Researcher: This site on the DUF2203 domain-containing protein from a Chloroflexota bacterium mixes greasy side chains with acidic and basic ones. How does a nanobody cover the first kind while accommodating the charges?

The target sequence is: MPQFTRAEAEALLPRVRPLLEDLKRRKATYDARPSPPVASEIEALLRELAELRVEVKDLDSGLIDFRTQRSGEEVYLCWRLGEGDRIAWWHTLEGGFAARRPLVEN

The starting nanobody is: QVQLQESGGGLVQPGGSLRLSCAASGSISGSDSVGWYRQAPGKQREPVAISFTESITLYAEPVKGRFTISRDNAQNKVYLQMNSLKPEDTAVYYCWLRPGGPADASWGQGTQVTVSS

The predicted pose of the binder on its target:
Amino acid sequence: MPQFTRAEAEALLPRVRPLLEDLKRRKATYDARPSPPVASEIEALLRELAELRVEVKDLDSGLIDFRTQRSGEEVYLCWRLGEGDRIAWWHTLEGGFAARRPLVEN
Amino acid sequence: QVQLQESGGGLVQPGGSLRLSCAASGSISGSDSVGWYRQAPGKQREPVAISFTESITLYAEPVKGRFTISRDNAQNKVYLQMNSLKPEDTAVYYCWLRPGGPADASWGQGTQVTVSS
């Protein structure tokens, strides 16, 4: 399964950020006035992010995960809108946002 | 092409519950979109609940809070729990799966749900 280095994931953030901001706006529109056209727009954005191998976990906050490897195990690099240009967090595949841990300098 | 087969439909009184099941002939991945559509007599087929990924789900407004879609990827199944059923929920319900790649969506044969006194 393709995995990201931290640097590769960070390099995608300029492309990913506007897609997540658009997703957040579309989700807010859908919550205020649900409609099939807005659902289709959300699907298209999710498919575009999936083609970049970005796993979206929450539309409202713009929470995403990137698959990576840490000490021989597959884990997630974790990032959310508002967290700047660096990815500072990771968690296990079975954990989630609540279980994320800081990436310490190695 | 994945084949889909629905079950669990039937006749139920208003306020009642049903659980629809959909068995897929192949694997369902976490990146596949799965969902339920319905078609009432004389109307177009409309989305009811769509799980775009295991983490992202949208419901049609009339069913929010009453219906819950879920998936069991280990058993290749998709479910629709329908609570507080109303006569306007009467329709044929179709299971739907759209693979994460360029492949076309697959549809089930449909299962009739009738909500009547």

Modeller: All structures and binding effects here are computed and would need experiments to confirm them. Numbering is sequential along each chain, with no antibody scheme. Initially, the binder's CDR2 lays Phe52, Ile56 and Leu58 against the target, while Arg98 in CDR3 forms a salt bridge with target Glu43.

Researcher: Would you keep a mutant changing glycine 100 to tryptophan and proline 102 to alanine?

Modeller: Keep it as the working design; predicted binding improves greatly. In CDR3, Gly100 only grazes target Arg47, whereas Trp100 lies against Arg47, Ala50 and Glu51. Its broad ring plausibly suits their aliphatic portions. Ala102 adds a faint touch on Arg47, and the two contributions can't be separated.

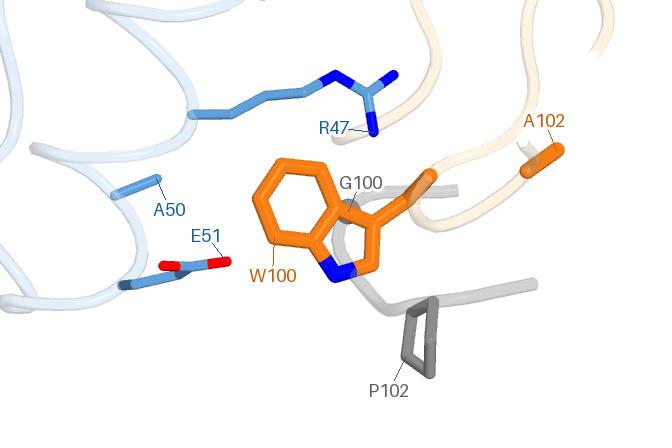
Glycine 100 to tryptophan and proline 102 to alanine near target Arg47, Ala50 and Glu51, with old side chains gray, new ones orange and target residues blue. In every panel, a dashed line is a polar contact in that particular model; some don't hold up in repeat predictions, and the text doesn't count them.

Researcher: Does changing phenylalanine 52 to leucine and tryptophan 100 to asparagine enhance binding?

Modeller: No, predicted binding falls sharply. Leu52 retains target Ile42, Glu43 and Leu46 but loses Ala39, and Asn100 reaches only Arg47. Both are smaller, so reduced coverage may be responsible.

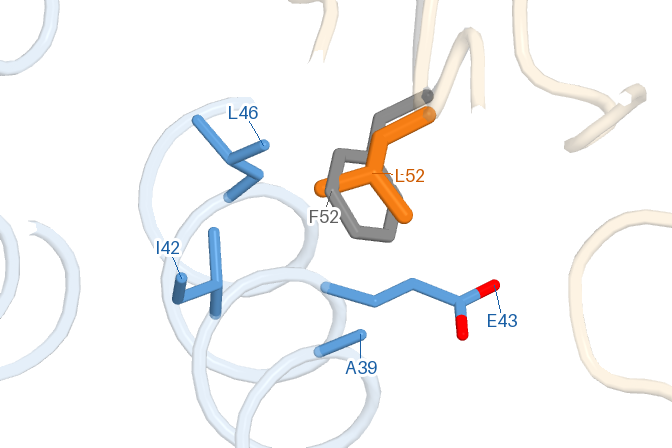
Phenylalanine 52 to leucine beside target Ala39, Ile42, Glu43 and Leu46.

Researcher: Do serine 33 to glutamate and isoleucine 50 to arginine improve recognition?

Modeller: No, modelled recognition is far worse. In CDR1, Ser33's hydrogen bond to target Glu43 gives way to a probably repulsive pairing of acids. Arg50 gains a salt bridge to Glu43, but the pose shifts and the binder's framework Pro47 leaves target Tyr30, Pro34 and Ser35.

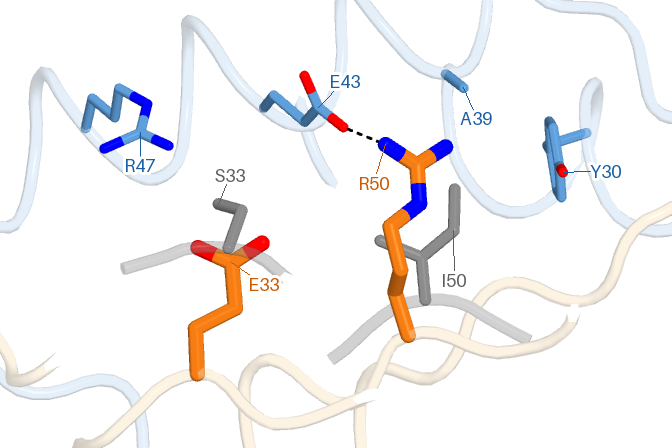
Serine 33 to glutamate and isoleucine 50 to arginine near target Tyr30, Ala39 and Glu43.

Researcher: Keep or drop phenylalanine 52 to tryptophan with arginine 98 to glutamine?

Modeller: Drop it; predicted binding suffers badly. No reliable pose emerges, so explanations are tentative: tryptophan may crowd Phe52's place, and neutral glutamine cannot form the salt bridge with target Glu43.

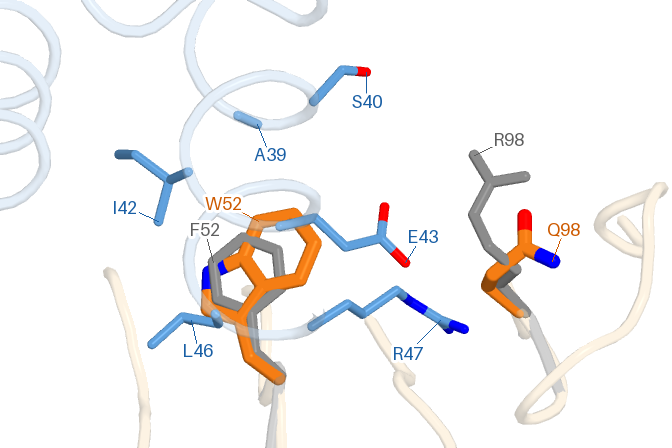
Phenylalanine 52 to tryptophan and arginine 98 to glutamine, overlaid on the earlier pose near target Glu43, Leu46 and Arg47.

Researcher: Is binding enhanced by phenylalanine 52 to leucine with alanine 103 to isoleucine?

Modeller: No, it is expected to weaken. Leu52 again loses target Ala39, though the binder's Leu58 picks it up. CDR3 position 103 makes no lasting contact either way, so the added hydrophobic bulk finds no partner.

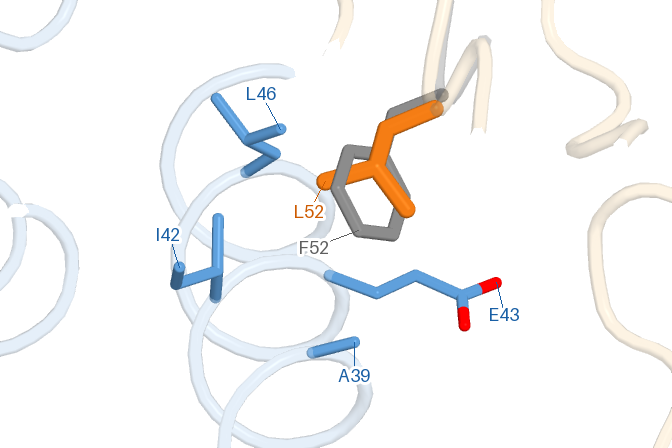
Phenylalanine 52 to leucine against target Ala39, Ile42, Glu43 and Leu46.

Researcher: Does recognition improve with serine 55 to aspartate and isoleucine 56 to leucine?

Modeller: No, it worsens in the prediction. Asp55 still touches target Lys57 but brings negative charge near target Glu55. Leu56 retains the target's Leu46, Val56 and Leu59 while losing Lys57, suggesting that branching matters. Either change could be responsible.

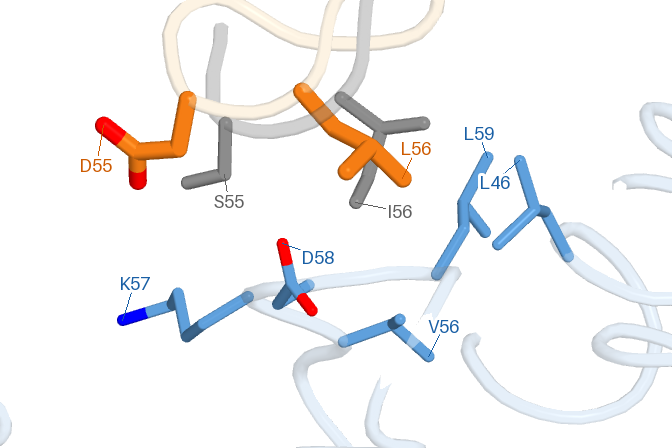
Serine 55 to aspartate and isoleucine 56 to leucine near target Leu46, Val56, Lys57 and Leu59.

Researcher: Would you keep serine 55 to tyrosine with leucine 58 to alanine?

Modeller: Drop it; computed binding is much weaker. Tyr55 merely touches target Lys57, as serine does. Ala58 stays against target Lys27 and Tyr30 but no longer reaches Ile42, probably leaving hydrophobic surface poorly covered.

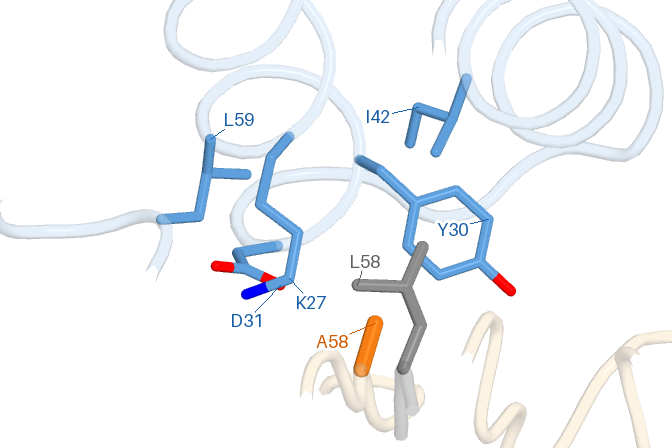
Leucine 58 to alanine near target Lys27, Tyr30 and Ile42.

Researcher: Do serine 33 to isoleucine and isoleucine 56 to valine strengthen binding?

Modeller: No, they greatly reduce predicted binding. Ile33 rests on target Glu43 but cannot supply serine's hydrogen bond. The binder's Val56, a carbon shorter than isoleucine, loses target Leu46 and Lys57.

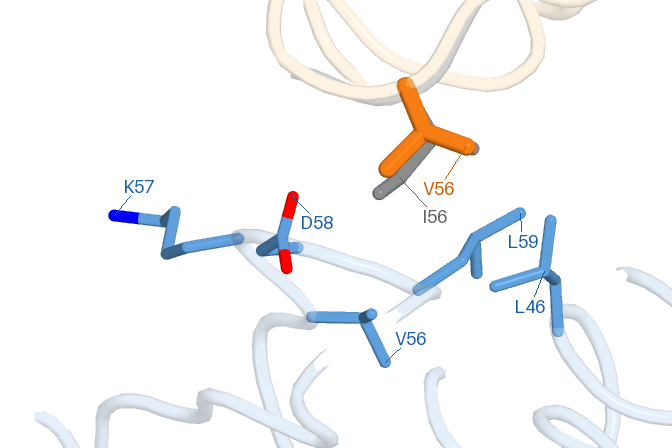
Isoleucine 56 to valine near target Leu46, Val56, Lys57 and Leu59.

Researcher: Is the target better recognized with isoleucine 56 to leucine and leucine 58 to alanine?

Modeller: No, predicted recognition drops steeply, and the binder has no dependable placement. Each change loses a contact in an earlier mutant, so together they may undermine CDR2's hydrophobic grip.

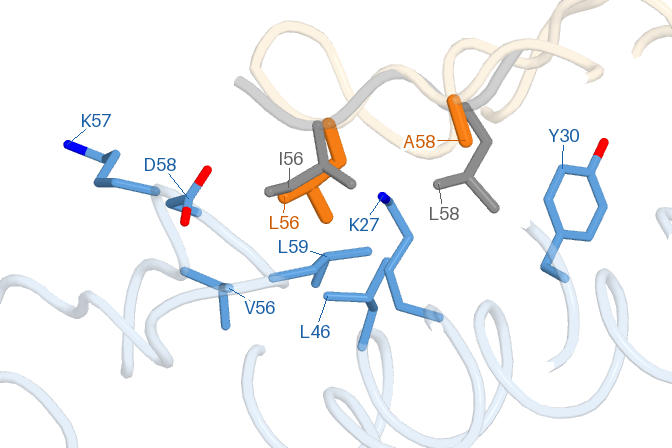
Isoleucine 56 to leucine and leucine 58 to alanine, overlaid on the earlier pose near target Tyr30, Leu46 and Leu59.

Researcher: Keep or drop phenylalanine 52 to leucine with glutamate 54 to proline?

Modeller: Keep it; predicted binding improves, making this the working design. Leu52 still gives up target Ala39, and position 54 has no persistent contact before or after. However, the binder's Thr53 now meets target Leu46, and Arg98 gains packing and a backbone hydrogen bond with Arg47. Proline may stiffen CDR2 helpfully, but it isn't tested alone.

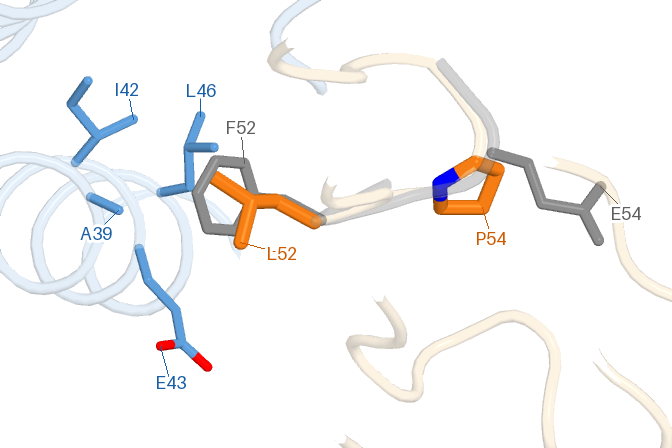
Phenylalanine 52 to leucine and glutamate 54 to proline, with target Ala39, Ile42, Glu43 and Leu46.

Researcher: Does serine 31 to leucine with tryptophan 100 to glycine enhance binding?

Modeller: No, modelled binding is greatly reduced. CDR1 position 31 only trades a glancing contact with target Arg47 for one with Ala50. Gly100 abandons tryptophan's packing on both, which seems the likelier cost.

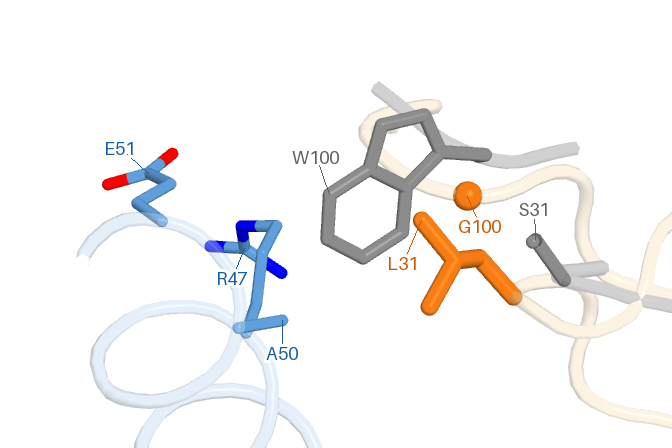
Serine 31 to leucine and tryptophan 100 to glycine near target Arg47, Ala50 and Glu51.

Researcher: Do leucine 52 to valine and leucine 58 to histidine improve recognition?

Modeller: No, it is predicted to be far poorer, with no trustworthy pose. Valine may be too short to span target Ile42 and Leu46, and histidine too polar for leucine's place beside Tyr30.

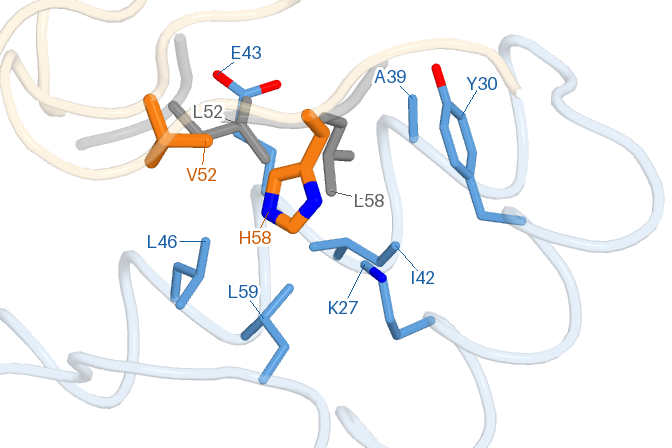
Leucine 52 to valine and leucine 58 to histidine, overlaid on the earlier pose near target Tyr30, Ile42 and Leu46.

Researcher: Would you keep serine 33 to aspartate with proline 99 to glycine?

Modeller: Drop it; expected binding suffers heavily, and the pose is uncertain. Ser33 hydrogen-bonds to target Glu43 and Arg47 in the working design, and aspartate could repel Glu43. Glycine may loosen CDR3 where Pro99's backbone bonds to Arg47.

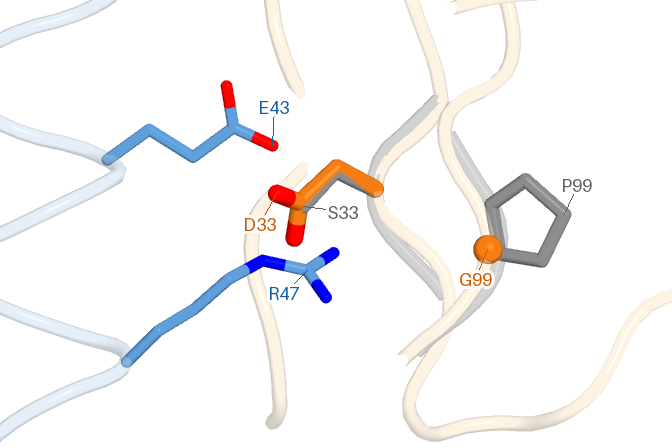
Serine 33 to aspartate and proline 99 to glycine, overlaid on the earlier pose near target Glu43 and Arg47.

Researcher: Does leucine 52 to phenylalanine with serine 55 to aspartate enhance binding?

Modeller: Yes, predicted binding strengthens, and this becomes the working design. Phe52 regains target Ala39, and Asp55 forms a salt bridge with Lys57, though target Glu55 is close. These gains apparently outweigh lost hydrogen bonds from Ser33 to target Glu43 and Pro99 to Arg47. Aspartate lacks that bridge in the earlier mutant with Leu56, so its value may depend on its neighbours.

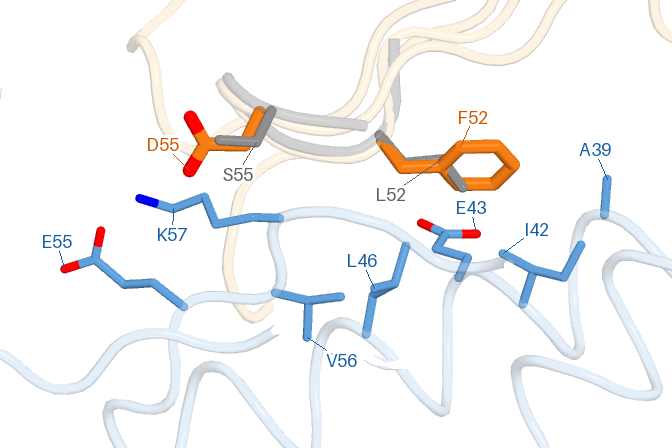
Leucine 52 to phenylalanine and serine 55 to aspartate near target Ala39, Leu46, Glu55 and Lys57.

Researcher: Does recognition benefit from phenylalanine 52 to tyrosine and tryptophan 100 to methionine?

Modeller: No, computed recognition worsens markedly. Tyr52 hydrogen-bonds to target Glu43 but loses Ala39 and Ile42, perhaps because its hydroxyl repositions the ring. Met100 leaves Arg47, touching target Ala50, Arg53 and Glu55.

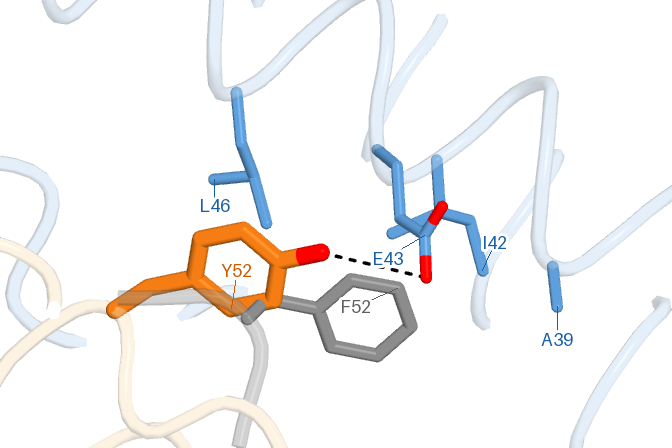
Phenylalanine 52 to tyrosine near target Ala39, Ile42, Glu43 and Leu46.

Researcher: Keep or drop leucine 58 to methionine with arginine 98 to glutamine?

Modeller: Drop it; predicted binding is far weaker. Met58 preserves leucine's contacts and adds target Ile42. Gln98 still touches Glu43 but loses the salt bridge and the backbone bond to Arg47, making it the likelier culprit, even though it removes a positive charge near Arg47.

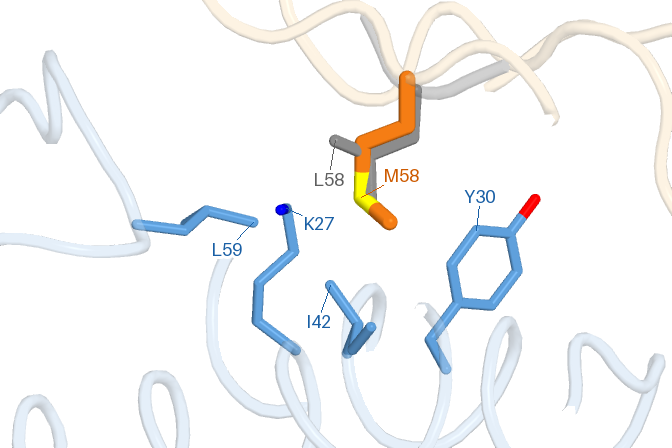
Leucine 58 to methionine among target Lys27, Tyr30, Ile42 and Leu59.

Researcher: Do serine 33 to threonine and leucine 58 to tyrosine enhance binding?

Modeller: No, modelled binding falls greatly. Thr33 touches target Glu43 but loses serine's hydrogen bond to Arg47. Tyr58 stays on target Tyr30 while trading Lys27 and Leu59 for Pro34. The pose shifts, possibly to accommodate the ring.

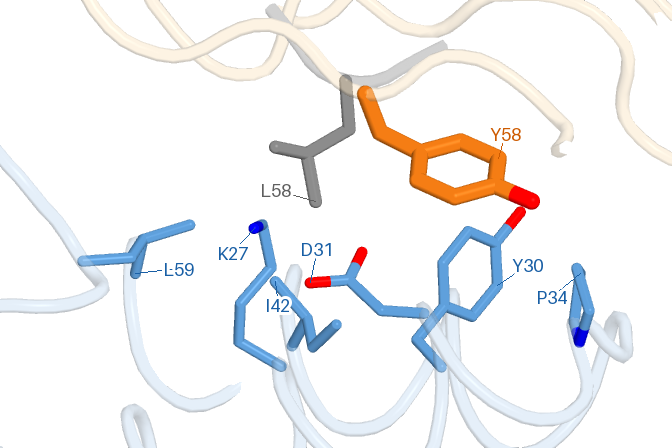
Leucine 58 to tyrosine near target Lys27, Tyr30, Pro34 and Leu59.

Researcher: Which design comes out best overall?

Modeller: The one carrying Pro54, Asp55, Trp100 and Ala102, with Phe52 restored. Its interface is confidently modelled, and its predicted binding is far better than the starting nanobody's.

Its sequence is: QVQLQESGGGLVQPGGSLRLSCAASGSISGSDSVGWYRQAPGKQREPVAISFTPDITLYAEPVKGRFTISRDNAQNKVYLQMNSLKPEDTAVYYCWLRPWGAADASWGQGTQVTVSS

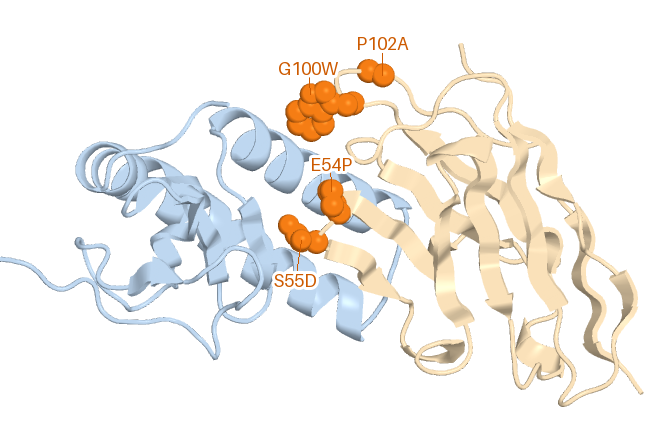
The whole final complex, with the target pale blue, the binder pale orange and side chains that differ from the start as orange spheres.

Researcher: What does this target want from a binder?

Modeller: The predictions favor well-fitted hydrophobic side chains in CDR2: Phe52 over target Ala39, Ile42, Glu43 and Leu46; Ile56 against target Leu46, Val56, Lys57 and Leu59; and Leu58 by Lys27, Tyr30 and Leu59. Leucine can also serve at 52 alongside Pro54. In CDR3, they favor Trp100's broad ring over target Arg47 and Ala50, while the binder's framework Tyr37 and Pro47 rest against target Pro36.

The preferred polar partners are Arg98 for target Glu43, a small Ser33 for Arg47, and Asp55 where it can bridge to Lys57. Designs fare worse with acidic or larger residues at 33, tyrosine or tryptophan at 52, shorter side chains at 56 or 58, polar rings at 58, glutamine at 98, or replacements for Trp100. Since every mutant combines changes, these individual preferences remain inferences.